Researcher: The target is UPF0342 protein BK133_09445: MNIHDKAYELAKALKESEEANLLKLAKEAAQADAEAKSMLDDFRERQAFLQQKMMAGEEPSAEDMEKMNKLYETISANPLIGKLLDAERRFAVVFEDVNRIISDVLKSIVD

The starting antibody Fv, numbered sequentially along each chain, is: VH: EVTLKESGPALVKPTQTLTLTCTFSGFSLSTSPMGVGWIRQPPGKALEWLANIFWKGATNYNPSLKNRLTISKDTSKNQVVLTMTNMDPVDTATYYCARTLNGIFLVWGQGTMVTVSS VL: DIQMTQSPSSLSASVGDRVTITCLASEDISNYLAWYQQKPGKAPKLLIYAADKLESGVPSRFSGSGSGTDYTLTISSLQPEDFATYYCQQYYTYPYTFGGGTKVEIK

Predicted complex (target, then binder):
Amino acid sequence: MNIHDKAYELAKALKESEEANLLKLAKEAAQADAEAKSMLDDFRERQAFLQQKMMAGEEPSAEDMEKMNKLYETISANPLIGKLLDAERRFAVVFEDVNRIISDVLKSIVD
Amino acid sequence: EVTLKESGPALVKPTQTLTLTCTFSGFSLSTSPMGVGWIRQPPGKALEWLANIFWKGATNYNPSLKNRLTISKDTSKNQVVLTMTNMDPVDTATYYCARTLNGIFLVWGQGTMVTVSS
Amino acid sequence: DIQMTQSPSSLSASVGDRVTITCLASEDISNYLAWYQQKPGKAPKLLIYAADKLESGVPSRFSGSGSGTDYTLTISSLQPEDFATYYCQQYYTYPYTFGGGTKVEIK
Repeated sequence: MNIHDKAYELAKALKESEEANLLKLAKEAAQADAEAKSMLDDFRERQAFLQQKMMAGEEPSAEDMEKMNKLYETISANPLIGKLLDAERRFAVVFEDVNRIISDVLKSIVD
Repeated sequence: EVTLKESGPALVKPTQTLTLTCTFSGFSLSTSPMGVGWIRQPPGKALEWLANIFWKGATNYNPSLKNRLTISKDTSKNQVVLTMTNMDPVDTATYYCARTLNGIFLVWGQGTMVTVSS
Repeated sequence: DIQMTQSPSSLSASVGDRVTITCLASEDISNYLAWYQQKPGKAPKLLIYAADKLESGVPSRFSGSGSGTDYTLTISSLQPEDFATYYCQQYYTYPYTFGGGTKVEIK
């Protein structure tokens, strides 16, 4: 039994999963739409701004957090972004399940 | 308060190019996420979506009309301009501009009637 | 394109009546549906979005319901100012399309 061969088989299974395929399609659809793409780009730019602020030791203001929350509410109401967020959520569940299985092995060895 | 007002010619001849201007206040197309759309309504008929322009300049057009439509903006003047080529009598309608987000038309202008006749 | 079919095309009702307007989409639009009110000679006004969410400032006698392909606008107690034409609009996919309208007349 080669652990690395099994890890590559797992990676292939994740990549070929229905959840991964739906995520890829939803991402492509949102990137192809002018409004959705602009919203996602703006959201990413604001996320990056807040991350840079926190890394510089600054706390985000209440105004910063309110603007970010309102932007998220706005973009999640877009049909294409809504589908993208749902597909991300579904794939995250699969990924978390795999991580839990692996983590349980480590826990059983150390504990 | 958000307001929008359409302006342009009331009468055009067949084959001419229609240019309509939407002047708005109470919001800016430089702030995200914002858009202005154009919708028309022939007399006694249903509404038809034409085009949208968004704060970063991206545009969407009704595919049935995309070869005839151009939408642009002048952010410094709070204006959006719609150009429609090769006008025909069937294009006779009231033309509205509206503030749009996620495909919803939130606030509408009063509309401007455009008659296309020979 | 997604076709939006409204019914009835017109109706007559008395002040105080419950009025129901139906909008049928040619395919599942996942609650991406808006309702507009248009009075004669005036621009449309947004009433409802996301099938059931009331726009700010819209009276609570207006409500929306439905899912999938079938959607309904209800006016629980018709008022004289509700005399108008009502349009549904899908925003699930391009092109955005509107229903043919329902004219509400007062007896």

Modeller: Every structure and binding outcome discussed here is computed, not measured.

Researcher: Would heavy p.Asn102Gln with light p.Tyr94Pro and p.Tyr96Trp make a stronger or weaker candidate?

Modeller: Much weaker, the predictions suggest. In CDR-H3, heavy Asn102 hydrogen-bonds to target Asn78 and the Thr74 backbone, while its own backbone bonds to Glu35. In CDR-L3, light Tyr94 rests against target Asp33 and light Tyr96 grazes Glu35. The variant cannot be placed reliably, and no single mutation can be blamed.

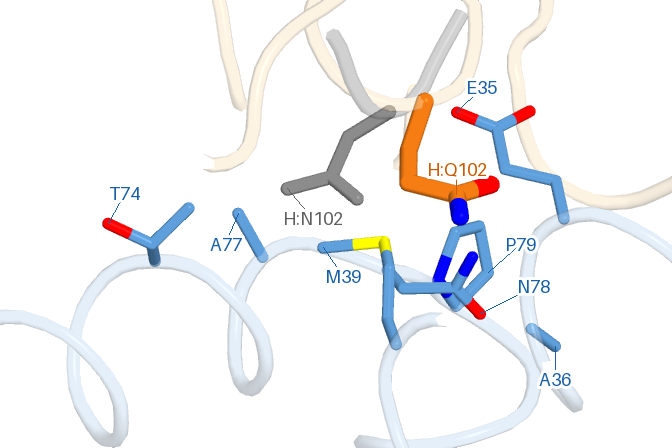
Heavy p.Asn102Gln near target Glu35, Thr74 and Asn78, with the old side chain gray, the new one orange and target residues blue. Each close-up shows one of several predicted models, with close polar atoms joined by dashes; some don't hold up in repeat predictions, and the text doesn't count them.

Researcher: Where does heavy p.Phe54Asp stand relative to the working design, still the starting one?

Modeller: Far behind in predicted binding. This CDR-H2 ring lies against target Glu35. No dependable arrangement emerges for aspartate, which plausibly gives up packing and brings like charges together.

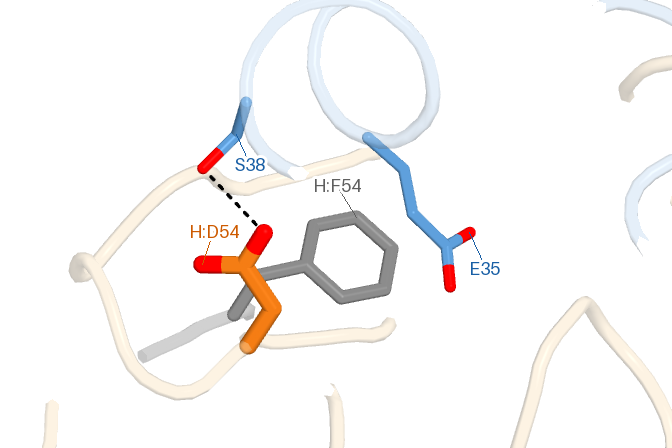
Heavy p.Phe54Asp beside target Glu35 and Ser38.

Researcher: Does heavy p.Asn102Ser improve binding?

Modeller: No, predicted binding worsens. The new contacts are uncertain, but serine may be too short to reproduce the amide's hydrogen bonds and its packing against target Ala77 and Asn78.

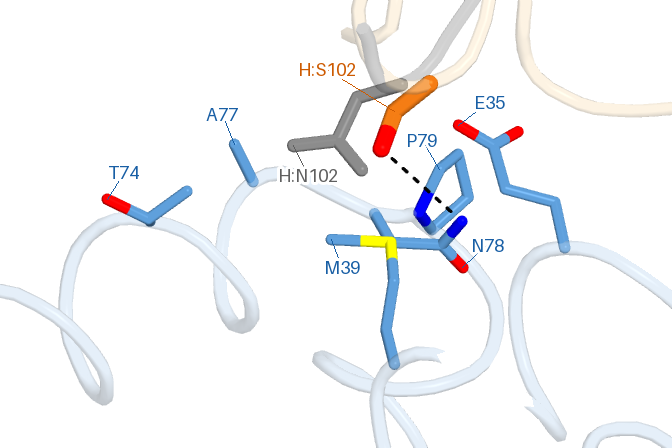
Heavy p.Asn102Ser beside target Thr74, Ala77 and Asn78.

Researcher: Is combining heavy p.Ala58Leu and p.Asn102Ser with light p.Tyr92Glu favourable?

Modeller: No, it is predicted to be very unfavourable. Heavy Ala58 in CDR-H2 sits against target Ala34, and light Tyr92 in CDR-L3 packs and hydrogen-bonds with target Lys83. The variant has no trustworthy placement. Serine hurts alone, but the other mutations' shares are unresolved.

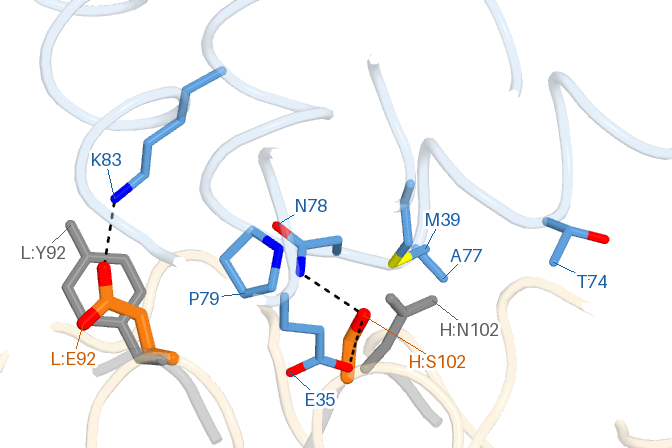
Heavy p.Asn102Ser and light p.Tyr92Glu with target Thr74, Asn78 and Lys83.

Researcher: Do heavy p.Asn60Tyr and light p.Tyr92Trp and p.Tyr94Asp together strengthen, weaken or preserve binding?

Modeller: They weaken it greatly, by this estimate. Heavy Asn60 in CDR-H2 only brushes target Asp33, Ala34 and Glu35. The new geometry is unclear: larger rings might crowd the interface, or light Asp94 might repel target Asp33.

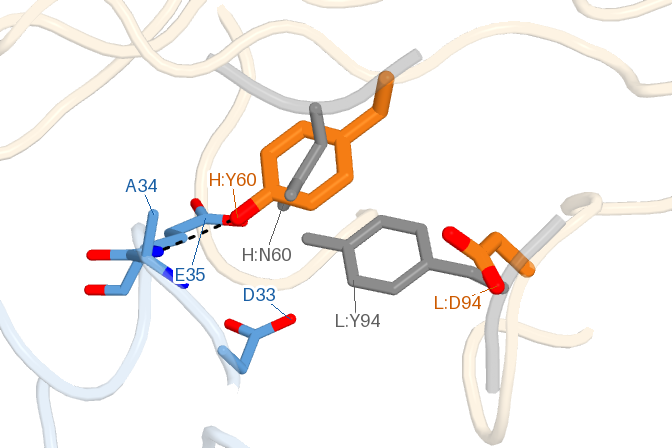
Heavy p.Asn60Tyr and light p.Tyr94Asp near target Asp33, Ala34 and Glu35.

Researcher: Would light p.Tyr32Arg give a stronger or weaker candidate?

Modeller: Far weaker, as modelled. This CDR-L1 tyrosine leans on target Pro79, and aromatic faces generally suit proline rings. Arginine yields no convincing complex, perhaps because a flexible, charged chain replaces that face poorly.

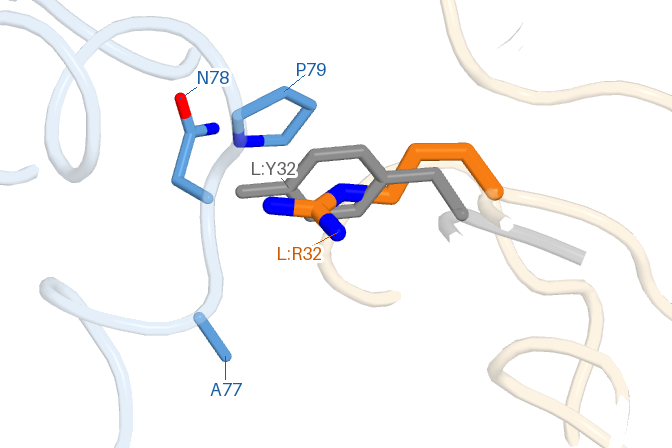
Light p.Tyr32Arg beside target Ala77, Asn78 and Pro79.

Researcher: Where does heavy p.Phe54Leu stand against the working design?

Modeller: Far behind, the predictions say, with its contacts unresolved. Leucine is hydrophobic and uncharged, so repulsion cannot explain both losses at this position. The flat ring against target Glu35 probably matters in itself.

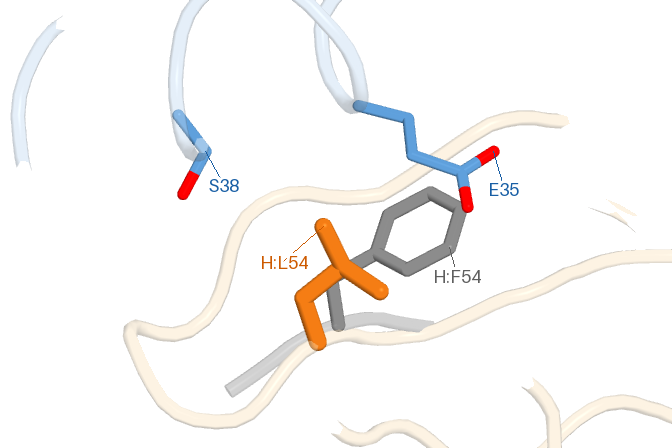
Heavy p.Phe54Leu beside target Glu35 and Ser38.

Researcher: Does heavy p.Leu101Met improve binding?

Modeller: No, it is expected to make binding worse. This CDR-H3 leucine nestles against target Thr74. Methionine's position is uncertain, but its unbranched, more flexible chain may fit less snugly.

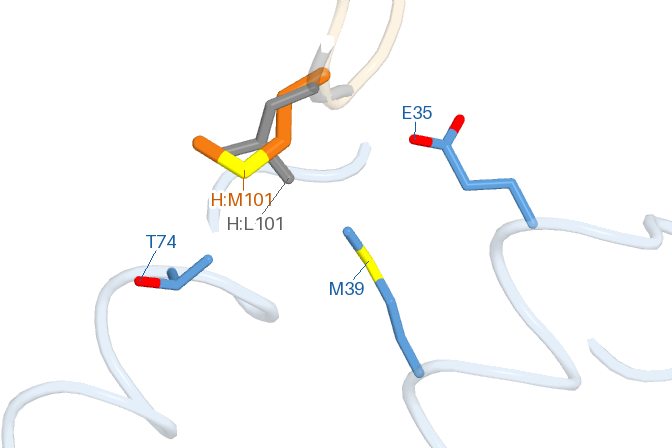
Heavy p.Leu101Met near target Glu35, Met39 and Thr74.

Researcher: Is light p.Tyr94Lys a favourable change?

Modeller: Yes, favourable for predicted binding. Where tyrosine simply rests against target Asp33, lysine forms a salt bridge, so complementary charge is the likely benefit. Heavy Trp55 in CDR-H2 also gains packing against target Asp42. This becomes the working design.

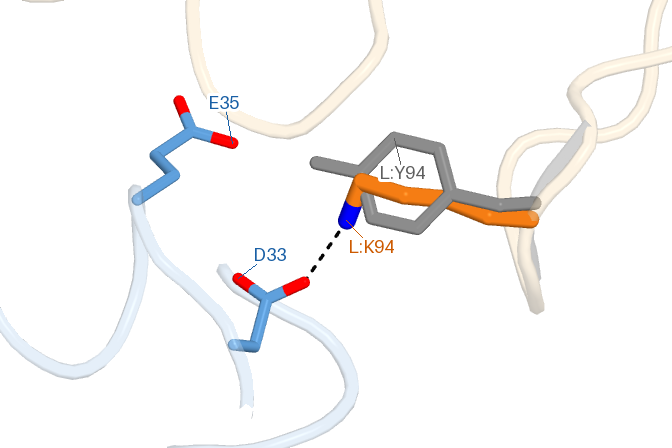
Light p.Tyr94Lys beside target Asp33 and Glu35.

Researcher: What is your estimate for heavy p.Ser32Phe and p.Phe54Asp with light p.Tyr32Asp?

Modeller: They sharply weaken predicted binding. The design removes the heavy Ser32 hydroxyl in CDR-H1, where the serine hydrogen-bonds to target Asp42, along with the rings against target Glu35 and Pro79. No reliable complex results, and heavy Asp54 alone could account for that.

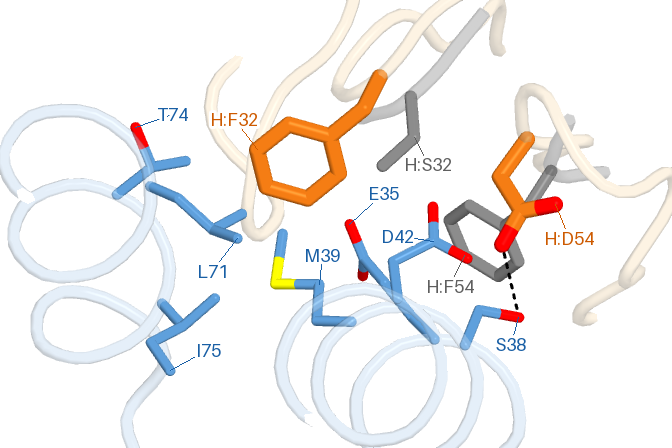
Heavy p.Ser32Phe and p.Phe54Asp with target Glu35, Asp42 and Leu71.

Researcher: Would heavy p.Phe54Lys and p.Lys56His with light p.Tyr91Phe be stronger or weaker?

Modeller: Much weaker, by prediction. Beforehand, heavy Lys56 in CDR-H2 makes a salt bridge with target Glu45, and light Tyr91 in CDR-L3 skims target Pro79. Losing that lysine or the heavy Phe54 ring could hurt, but the variant's contacts cannot be established.

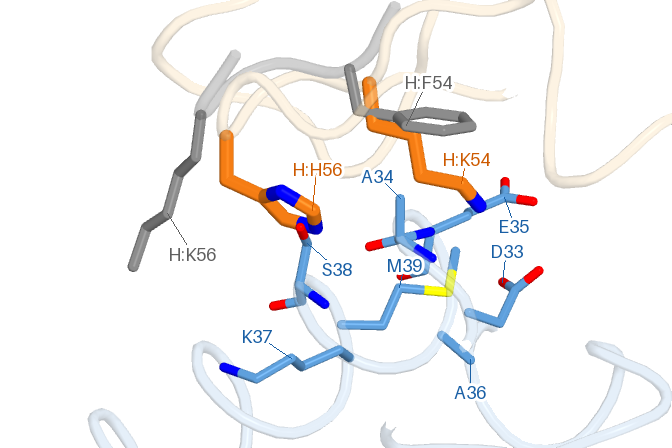
Heavy p.Lys56His and p.Phe54Lys, laid onto the earlier design's pose, near target Ala34, Glu35 and Ser38.

Researcher: Where does heavy p.Gly103Lys stand?

Modeller: Far behind the working design in computed binding. This CDR-H3 glycine just reaches target Glu35, yet offering an opposite charge produces no credible placement. The loop may need glycine's small size or backbone freedom.

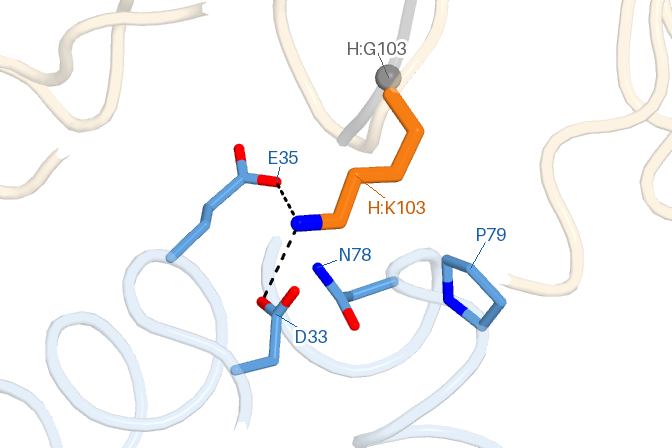
Heavy p.Gly103Lys near target Glu35, Asn78 and Pro79.

Researcher: Does light p.Tyr92Arg improve binding?

Modeller: No, it is predicted to be roughly neutral, so the working design keeps tyrosine. Arginine gives up the hydrogen bond and packing with target Lys83 and puts a like charge nearby. The contacts do not explain why this is tolerated.

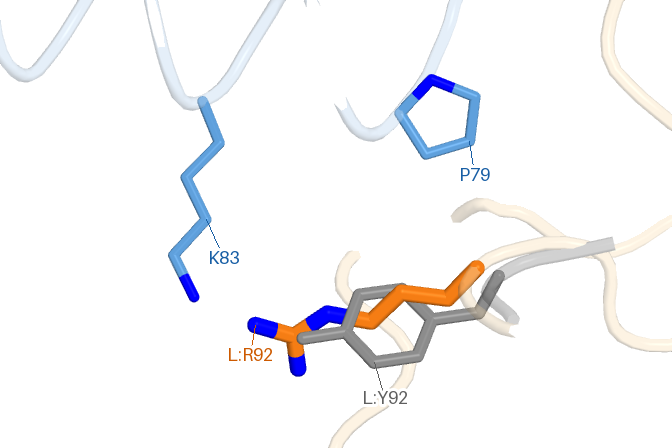
Light p.Tyr92Arg beside target Pro79 and Lys83.

Researcher: Are heavy p.Ser32Tyr, p.Leu101Asn and p.Asn102Val favourable together?

Modeller: No, strongly unfavourable as modelled. The original residues engage target Asp42, Thr74 and Asn78, while their replacements cannot be located with confidence. Valine's side chain cannot hydrogen-bond, and asparagine lacks leucine's hydrophobic surface, though neither effect is isolated.

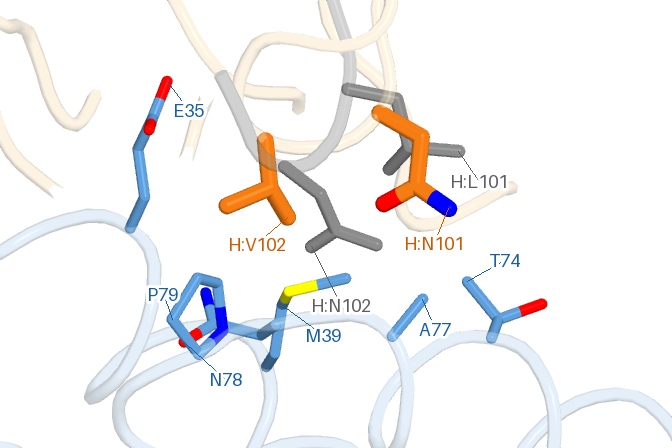
Heavy p.Asn102Val and p.Leu101Asn near target Met39, Thr74 and Asn78.

Researcher: Do heavy p.Ser32Asp, p.Ala58Val and p.Asn60Asp strengthen, weaken or preserve binding?

Modeller: They strengthen it, by this estimate, and all enter the working design. Heavy Asp32 loses serine's hydrogen bond to target Asp42 and merely grazes Arg46. Heavy Val58 keeps the contact with target Ala34, while heavy Asp60 sits near the like-charged target Asp33. Heavy Pro33 gains packing with target Leu71, and heavy Leu101 loses it with Thr74. These contacts do not readily explain the gain.

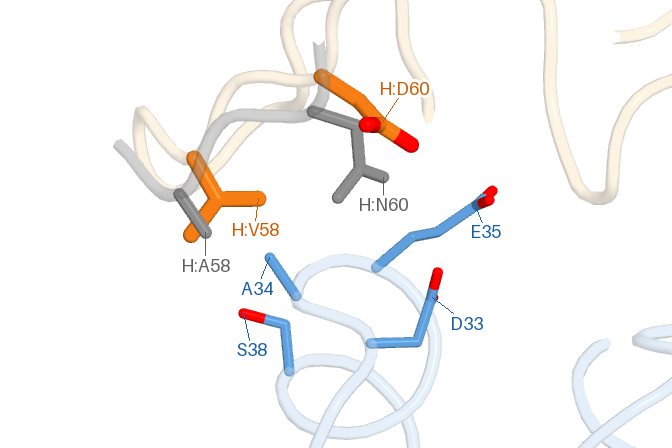
Heavy p.Ala58Val and p.Asn60Asp near target Asp33, Ala34 and Glu35.

Researcher: Would the reversion heavy p.Asp32Ser be stronger or weaker?

Modeller: Weaker in the predictions, so aspartate stays. Serine recovers its hydrogen bond to target Asp42, and heavy Leu101 again meets target Thr74, but heavy Lys56 loses a salt bridge it makes with Asp42 in the working design. Aspartate may therefore help indirectly, by favouring that pairing.

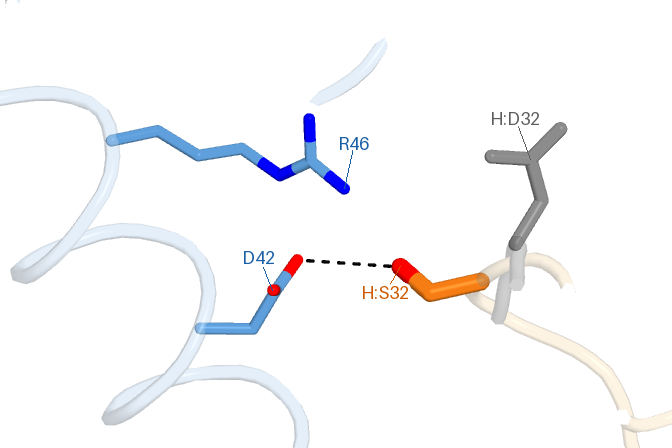
Heavy p.Asp32Ser beside target Asp42 and Arg46.

Researcher: Where does heavy p.Val58Gly stand?

Modeller: Ahead in predicted binding, and it becomes the working design. Glycine hardly contacts target Ala34, but heavy Phe54 now packs there. Heavy Trp55 gains a hydrogen bond to target Asp42, and heavy Lys56 shifts its packing from Asp42 to Ser38, although heavy Pro33 loses its packing with target Met39. Removing the side chain may let CDR-H2 settle better against the helix.

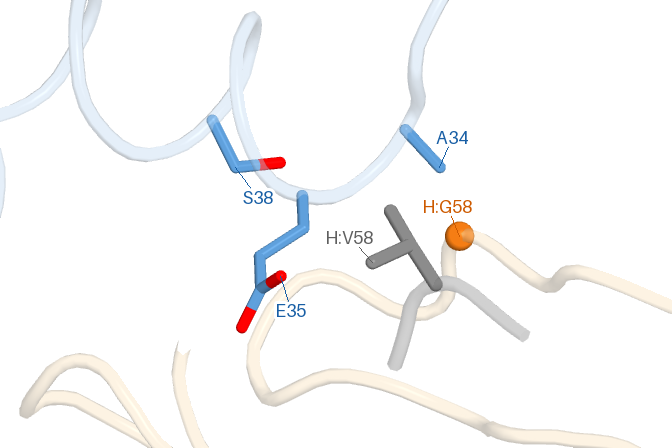
Heavy p.Val58Gly beside target Ala34, Glu35 and Ser38.

Researcher: Does heavy p.Asp32Glu improve binding?

Modeller: No, the prediction is roughly neutral, and aspartate remains. Neither acid holds a steady target contact here, consistent with charge mattering more than length.

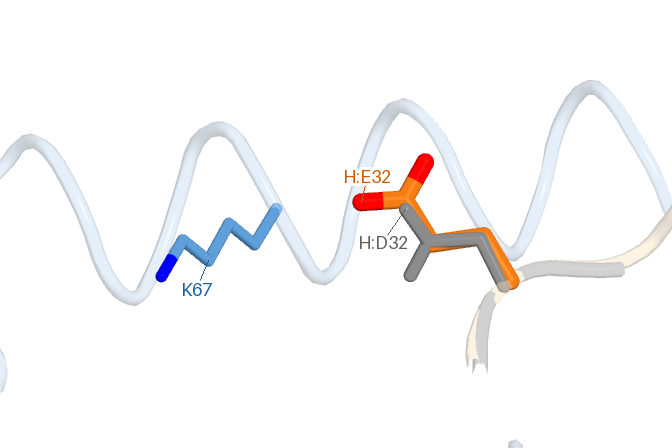
Heavy p.Asp32Glu with target Lys67.

Researcher: Which design is best overall?

Modeller: The one carrying heavy p.Ser32Asp, p.Ala58Gly and p.Asn60Asp with light p.Tyr94Lys. Its predicted binding is far better than the start's, with moderate confidence in the interface: VH: EVTLKESGPALVKPTQTLTLTCTFSGFSLSTDPMGVGWIRQPPGKALEWLANIFWKGGTDYNPSLKNRLTISKDTSKNQVVLTMTNMDPVDTATYYCARTLNGIFLVWGQGTMVTVSS VL: DIQMTQSPSSLSASVGDRVTITCLASEDISNYLAWYQQKPGKAPKLLIYAADKLESGVPSRFSGSGSGTDYTLTISSLQPEDFATYYCQQYYTKPYTFGGGTKVEIK

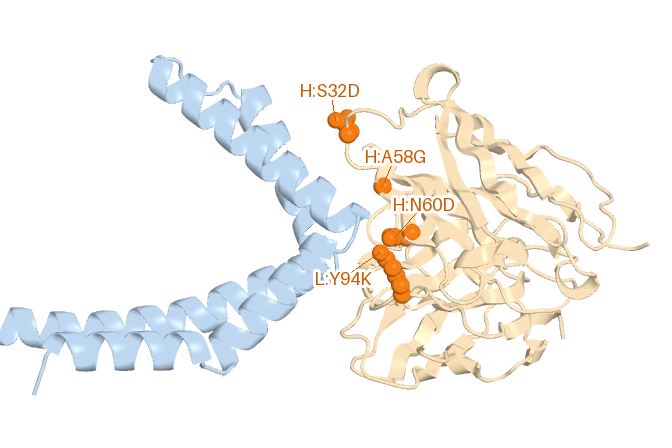
The whole final complex, with the target pale blue, the binder pale orange and side chains that differ from the start as orange spheres.

Researcher: What does this target want from a binder?

Modeller: The predictions favour aromatic packing: heavy Phe54 against target Ala34 and Glu35, heavy Trp55 against target Ser38, Met39 and Asp42, and light Tyr32 against target Pro79. They favour heavy Leu101 against target Met39 and Thr74, beside the hydrogen-bonding amide of heavy Asn102. Light Lys94 and heavy Lys56 supply positive partners for target Asp33 and Asp42 respectively.

Around these, an acid is preferred to serine at heavy position 32, and glycine to valine at heavy 58. Light position 92 accepts tyrosine or arginine, and heavy Asp60 has no separately established benefit. The predictions argue against replacing the heavy Phe54 or light Tyr32 rings, reshaping heavy Leu101 or Asn102, or putting a long, charged side chain in place of heavy Gly103.